Side-chain swaps in a minibinder against a peroxiredoxin family protein

Target, a peroxiredoxin family protein from Candidatus Hakubella thermalkaliphila: MKEKMTIIVFSGDMDKAMASFILATSAAAAGMDVTMFFTFWGLNVLKRNEGGIQSRGIMRKMLNWMNRGGSRRLPLSKFDMVGMGRWMMKKLMKESKMPTVDELITMAKEMGVRLVACTTTMGVMGLSKDAFIPEVDSFAGASAYLGEAKEGRVNLFI

Starting minibinder, 63 residues: DDEEEEFKRKSLKVAKRFLEMAKRLLDTAEKFKGIDEDFPRKLTSIAILTIVSAPAITKKALN

The two are predicted to dock like this:
């Protein structure tokens, strides 16, 4: 029986998302059973990069527009502000062939890491399942996470 | 058996990919030196994480 690892991904920051996937993939490659649970701003990591804002209600649409996510839109630093700084940052990252969150998602899935999106925070934001990438394995609430974490040998919050 | 050999092969592939990613992260960090103070530190920390992880994965896969 494989030892279990769980990771709550709370942050939508690119560096924290990358760290969480590196840890999850490493644990899976070492033979652990790994689940990543994305909640709050962490949901932005799993949102589709294409398509419009998909939510019900004007207030929820405004919140999702203000907090539009996706693996290519994750904030990284204060330098990553609008305008010239953002353009310069993207150019330098392309020239150095910086690893992407998309690459890390692919590696995690190849190693059997389970990606779970939090239904509670999806409900608050008015997000449907269609807002998320197909790599998401399931949609579950906090109680389902706690059931897994109870058996977890390693439980992390990022 | 065949599943275990496949898993070991995948694990070693992951370790190799991590080392390649660490180099790409450090190259990116170098490009941002003198432009931003925090970004190169964050990238270096992520690169260290990938570098530290690769030997552990390799050791497990070979056992």
């Amino acid at each position: 029986m494989k030892e279990k690892m769980t990771i709550i991904v709370f942050s939508g920051d690119m560096d924290k998302a990358m760290a969480s996937f590196i840890l999850a993939t490493s644990a899976a490659a070492a033979g652990m059973d790994v689940t990543m649970f994305f909640t709050f701003w962490g949901l932005n990591v799993l949102k589709r990069n294409e398509g419009g804002i998909q939510s019900r209600g004007i207030m929820r649409k405004m919140l999702n527009w203000m907090n539009r996510g996706g693996s290519r839109r994750l904030p990284l630093s204060k330098f990553d502000m609008v305008g010239m700084g953002r353009w310069m940052m993207k150019k330098l990252m392309k020239e150095s062939k910086m690893p992407t969150v998309d690459e890390l998602i692919t590696m995690a899935k190849e190693m059997g890491v389970r990606l779970v999106a939090c239904t509670t925070t999806m409900g608050v934001m008015g997000l449907s399942k269609d807002a998320f990438i197909p790599e998401v394995d399931s949609f579950a609430g906090a109680s389902a996470y706690l059931g897994e974490a109870k058996e977890g040998r390693v439980n992390l919050f990022i | 058996d065949d599943e275990e050999e496949e898993f070991k092969r995948k694990s070693l592939k992951v370790a190799k990919r991590f080392l390649e990613m660490a180099k790409r992260l450090l190259d990116t960090a170098e490009k941002f030196k003198g432009i931003d103070e925090d970004f190169p530190r964050k990238l270096t920390s992520i690169a260290i994480l990938t570098i530290v992880s690769a030997p552990a994965i390799t050791k497990k896969a070979l056992n």

The site was a mostly helical, methionine-rich surface of the target. It took in a stretch from D15 to G31, a loop from L76 to F79, and a stretch from M88 to M111. The binder laid two helices across it, with F7, V14, F18, M21 and F32 among the contacts from helix 1, and F39, I46, L49 and I57 among those from helix 2.

All structures and binding effects described here were predicted by computation, and none was measured in a laboratory. Each mutant was made from the working design, meaning the best design up to that point, and swap positions always refer to the binder.

1. Swapping K to R at position 10, F to V at position 32 and D to M at position 36 gave a far poorer predicted binder. The mutant could not be placed reliably on the target. Binder F32 had rested against target M89, L92 and M93, and valine may have been too short to cover that patch, though no swap was tested alone.

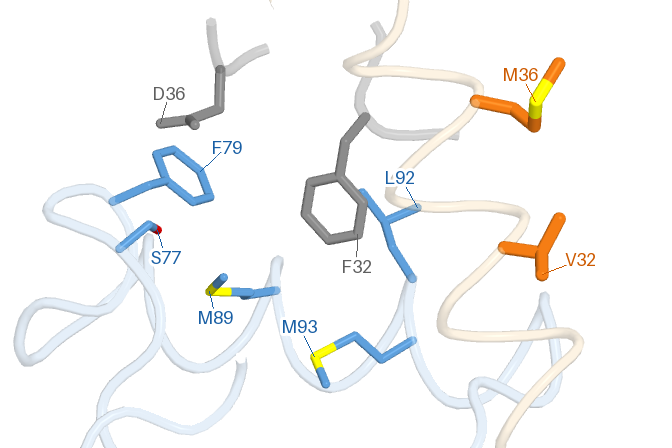
F to V at position 32 and D to M at position 36, overlaid on the earlier pose near target S77, F79, M89, L92 and M93, with old side chains gray, new ones orange and target residues blue. These views use one predicted model apiece and draw its polar contacts as dashes; the description keeps to bonds found in a majority of the models.

2. With F to L at position 18, D to L at position 36 and K to I at position 60, the mutant ranked worse. Binder F18 had spanned target I22, T25 and M107, whereas leucine reached only M107. In the binder's loop, L36 picked up target F79 and M89, and binder I60 stayed against target A30. Losing the ring in the middle of helix 1 plausibly outweighed the added loop contacts.

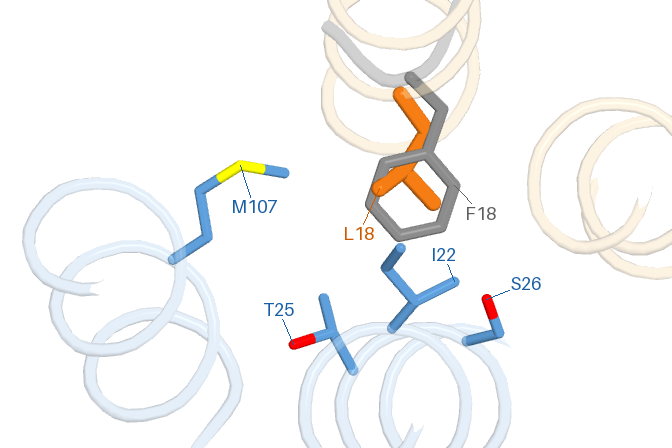
F to L at position 18, with target I22, T25, S26 and M107.

3. The combination of F to Y at position 32, D to E at position 36 and F to I at position 39 was expected to be a weaker binder. Binder Y32 hydrogen-bonded to the backbone of target M89 but left M93, while binder I39 lost target M93 and M98 and gained S77. Position 36 still only grazed the target. Thinner coverage of the methionines was a likely cost.

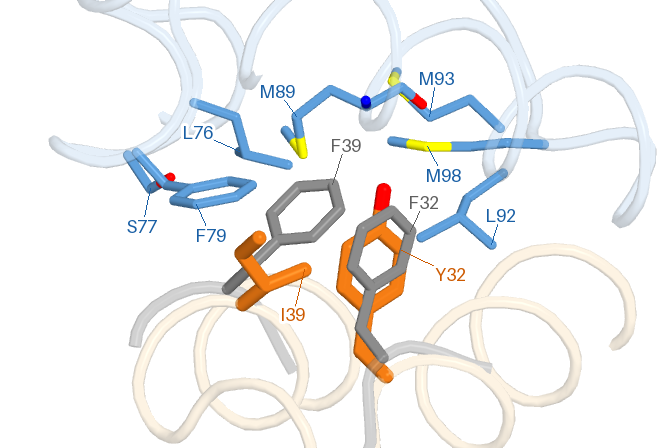
F to I at position 39 and F to Y at position 32, among target L76, M89, L92, M93 and M98.

4. A mutant carrying T to I at position 28, K to N at position 33 and F to D at position 39 ranked far worse. No dependable model of its complex emerged. Isoleucine could not keep the hydrogen bond from binder T28 to target S96, and aspartate put a charge where binder F39 had lain among target L76, M89, M93 and M98. Either could have hurt; binder K33 had made no lasting contact.

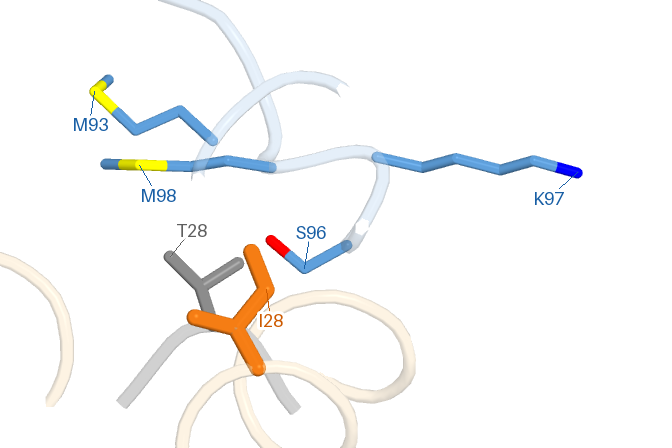
T to I at position 28, overlaid on the earlier pose beside target M93, S96, K97 and M98.

5. Changing R to L at position 17 left the ranking about the same, and the swap was not kept. Both side chains leaned on target M107 from helix 1, suggesting that leucine could stand in for the nonpolar stem of arginine without adding much.

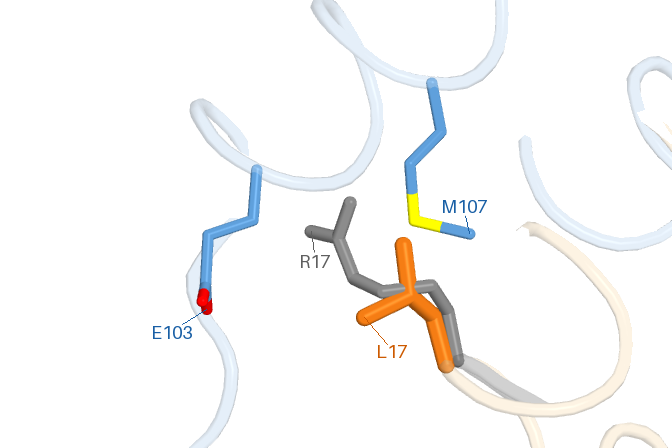
R to L at position 17, with target E103 and M107.

6. Together, L to F at position 25, T to I at position 28 and F to D at position 39 made a far poorer predicted binder. Its position on the target was too uncertain to read contacts from. The swaps at positions 28 and 39 were shared with mutant 4, which cast suspicion on that pair and said little about replacing binder L25, next to target P99.

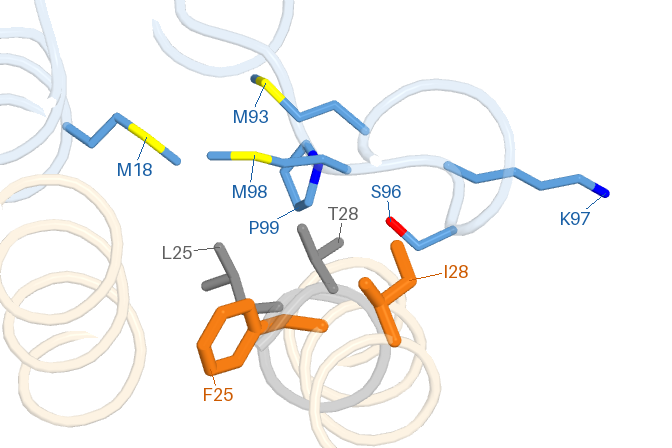
T to I at position 28 and L to F at position 25, overlaid on the earlier pose near target M18, S96, M98 and P99.

7. The single swap of S to A at position 11 ranked better, and this mutant became the working design. Serine, in helix 1, had both touched target A29 and hydrogen-bonded to its backbone; alanine kept just the packing. A hydroxyl must shed water to enter an interface, and here its bond may not have repaid that cost. Alanine also favors a helix more than serine does.

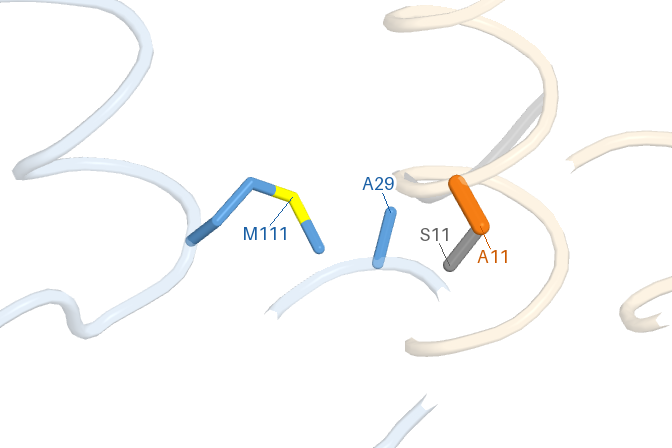
S to A at position 11, with target A29 and M111.

8. After a swap of F to H at position 7, predicted binding was essentially unchanged, so the working design stood. Near the start of helix 1, phenylalanine had covered target A29, G31 and M111. Histidine retained only A29 but hydrogen-bonded to the backbone of target A28, apparently an even trade.

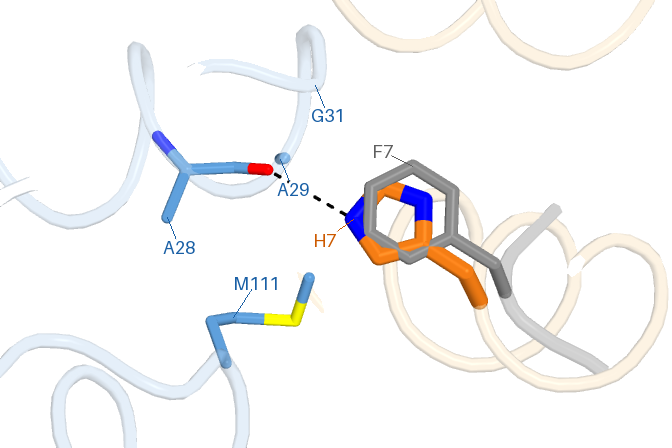
F to H at position 7, with target A28, A29, G31 and M111.

9. The mutant with I to L at position 46 ranked about level with the working design and was set aside. From helix 2, leucine met target D15 and M18 as isoleucine had, and also reached A19. The two equally sized side chains seemed to fit similarly well.

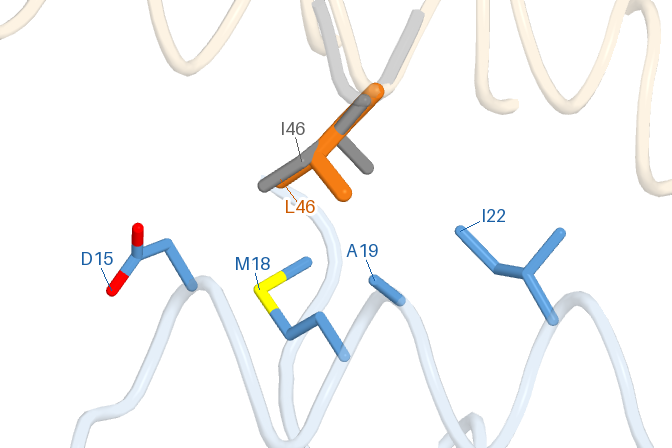
I to L at position 46, with target D15, M18, A19 and I22.

10. With F to Q at position 7 and F to Y at positions 32 and 39, the design was expected to be a far weaker binder. Binder Q7 exchanged packing for hydrogen bonds to the backbone of target A28 and A29. Binder Y32 bonded to the backbone of target L92 but lost M89 and M93, while binder Y39 kept the neighbors phenylalanine had. Hydroxyls may have suited the methionine patch poorly, although their effect was not isolated.

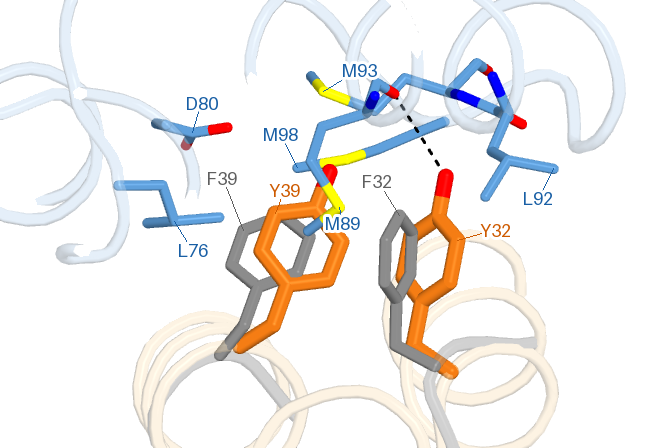
F to Y at positions 39 and 32, among target L76, M89, L92, M93 and M98.

11. Combining F to H at position 7, L to F at position 25 and I to L at position 46 produced a better predicted binder, and all three were carried forward. Binder H7 hydrogen-bonded to the backbone of target A28 and A29, and binder L46 added target A19. Where binder L25 had touched target M98 and P99, the larger ring bridged P99 and M18. Since the other two swaps had been neutral alone, the gain probably came from F25 or from the swaps acting together.

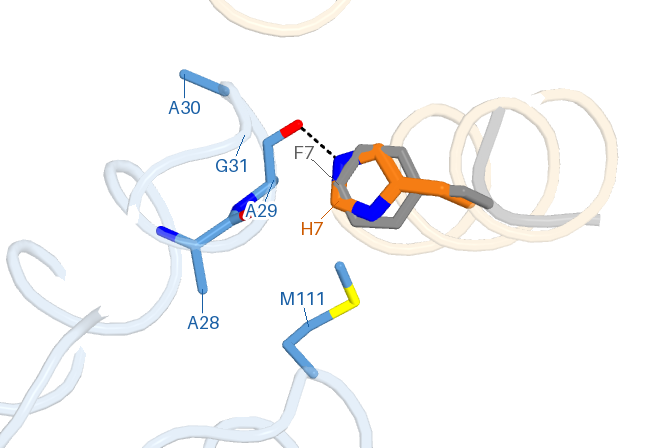
F to H at position 7, with target A28, A29, A30, G31 and M111.

12. Swapping K to Y at position 60 made no appreciable difference to the ranking, and lysine stayed. Near the end of helix 2, tyrosine spread over target A29, A30 and G31, where lysine had met only A30. The wider contact at this edge of the site brought no predicted benefit.

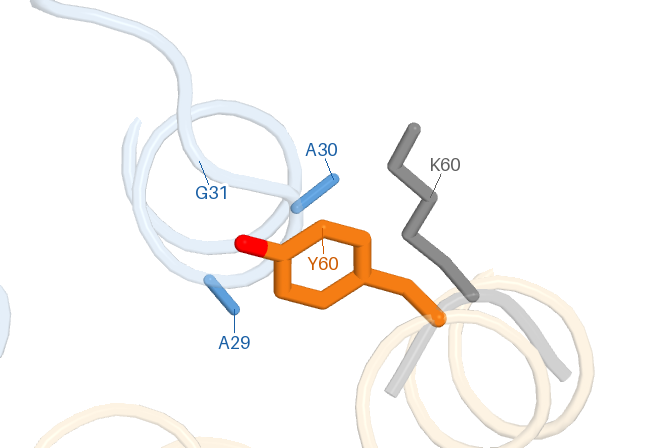
K to Y at position 60, with target A29, A30 and G31.

13. A mutant with P to A at position 40, P to I at position 55 and K to Y at position 60 was expected to be a stronger binder and became the working design. Contacts did not explain this: positions 40 and 55 had no steady hold on the target before or after, and tyrosine, like lysine, touched only target A30. Proline lacks the backbone hydrogen used in helical bonding, so removing two may have steadied helix 2. That would fit the neutral result for tyrosine alone.

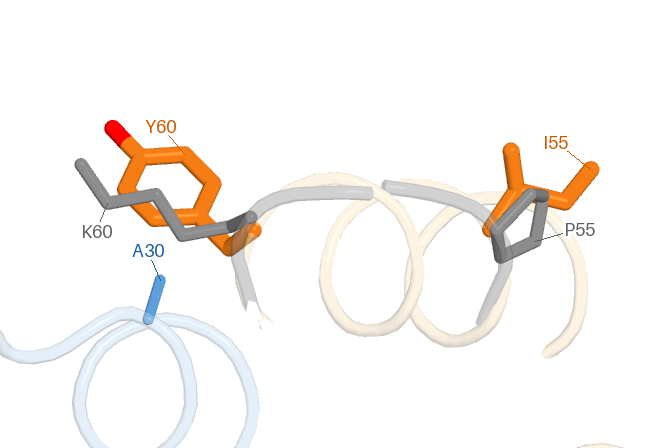
K to Y at position 60 and P to I at position 55, with target A30.

14. Changing L to M at position 46 gave a poorer predicted binder. Methionine kept target M18 and A19 but lost D15, and nearby binder L49 lost target L23. Binder K42 went from packing against target D15 to forming a salt bridge with it. The branched leucine and isoleucine perhaps fitted this spot better than a longer, more flexible chain.

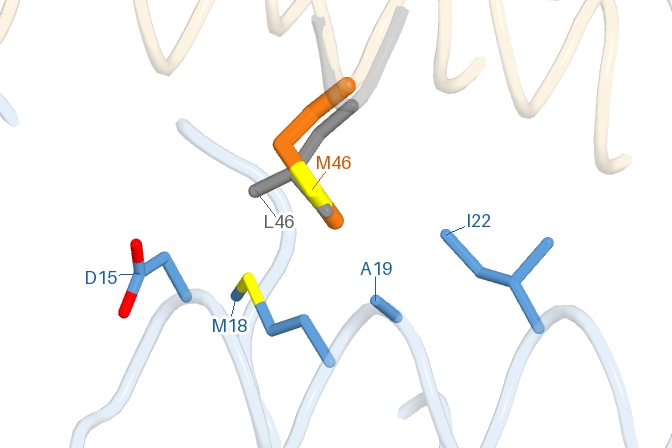
L to M at position 46, with target D15, M18, A19 and I22.

15. The design ranked worse with R to Y at position 17, K to I at position 31 and I to N at position 57. Salt bridges from binder R17 to target E110 and from binder K31 to target E95 disappeared, as did the backbone bonds made by binder H7. Binder Y17 hydrogen-bonded to target E103, and binder N57 bonded to target S26 while giving up A29. The new bonds apparently did not offset the losses, though no single swap could be blamed.

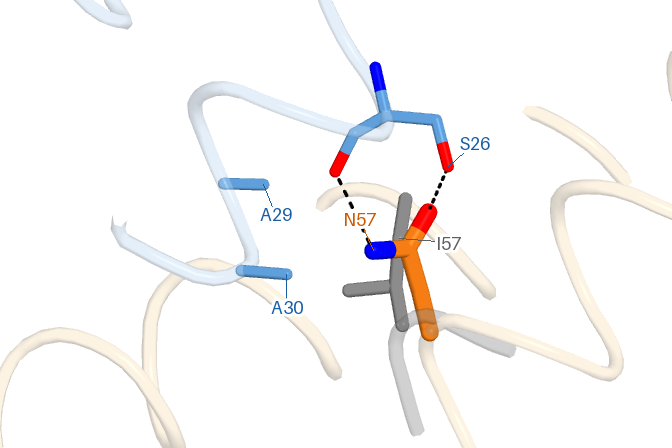
I to N at position 57, with target S26, A29 and A30.

16. A swap of H to Q at position 7 ranked about the same, and histidine was retained. Glutamine made the same hydrogen bonds to the backbone of target A28 and A29, and leaned on G31 in place of A29. Either donor seemed adequate here.

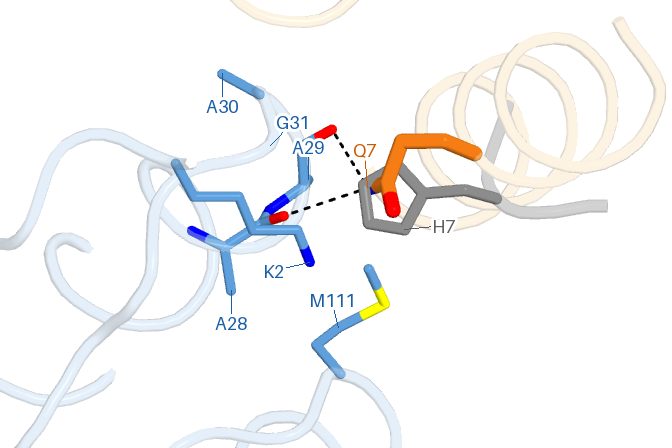
H to Q at position 7, with target A28, A29, G31 and M111.

17. With V to E at position 14, the mutant was expected to be a weaker binder. Valine, in helix 1, had sat between target T25 and M111. Glutamate kept M111 but shifted from T25 to A29, and binder H7 lost its hold on target A28 and A29. A charge in these largely nonpolar surroundings probably carried a penalty and disturbed that end of the helix.

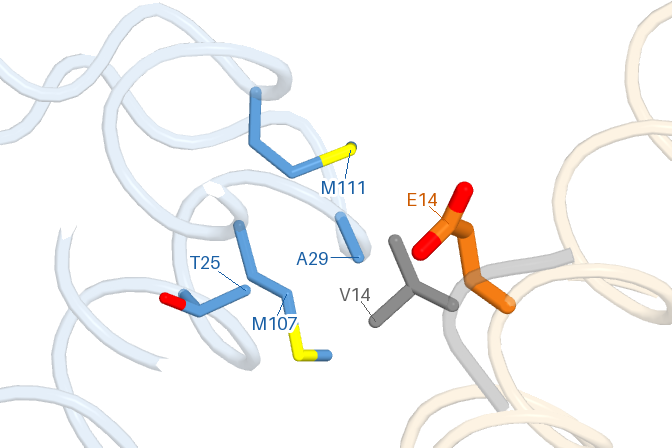
V to E at position 14, with target T25, A29, M107 and M111.

18. Swapping I to L at position 35, L to F at position 43 and S to T at position 53 yielded a mutant that ranked worse. Binder L35 left target F79 and only brushed L92, while binder D36 and F39 both lost target S77. Binder F43 added target L76 to M98, and binder T53 kept the hydrogen bond to target S26. A looser fit between the two proteins' loops was one possible cause.

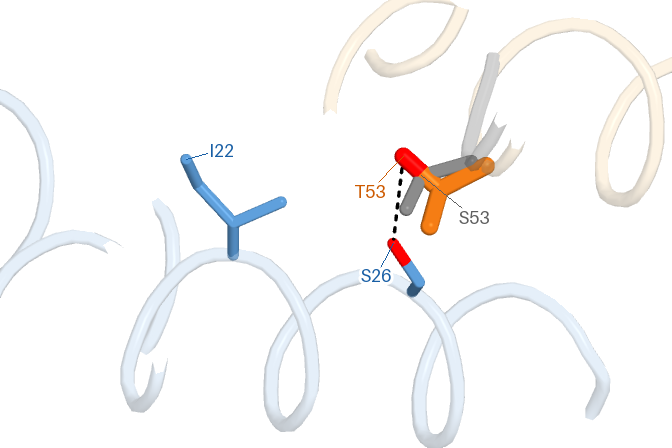
S to T at position 53, with target I22 and S26.

The best design overall was mutant 13, which carried H7, A11, F25, A40, L46, I55 and Y60. It ranked far better than the starting design, and its interface was modelled with confidence.

Final sequence: DDEEEEHKRKALKVAKRFLEMAKRFLDTAEKFKGIDEDFARKLTSLAILTIVSAIAITKYALN

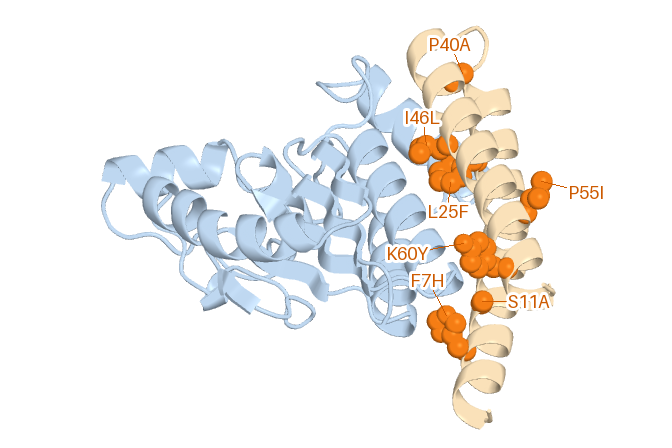
The whole final complex, with the target pale blue, the binder pale orange and side chains that differ from the start as orange spheres.

Against this target, the predictions favored a broad nonpolar face on two helices. Binder F18 and F25 linked the target's M18 to T25 stretch with M107 and P99, supported by binder V14, M21, L49 and I57. Binder F32 and F39 covered the patch around target L76, M89, M93 and M98. Alanine was preferred to serine at position 11, and leucine or isoleucine suited position 46, where methionine did not. Positions 7, 17 and 60 tolerated quite different side chains.

The favored design also kept polar partners around that face: binder R17, R24 and K31 paired with target E110, E103 and E95, and binder T28 and S53 hydrogen-bonded to target S96 and S26. The predictions argued against glutamate at position 14. Less directly, since the evidence came from combined swaps, they argued against prolines in helix 2, a smaller residue at position 18, and smaller or more polar residues at positions 32 and 39.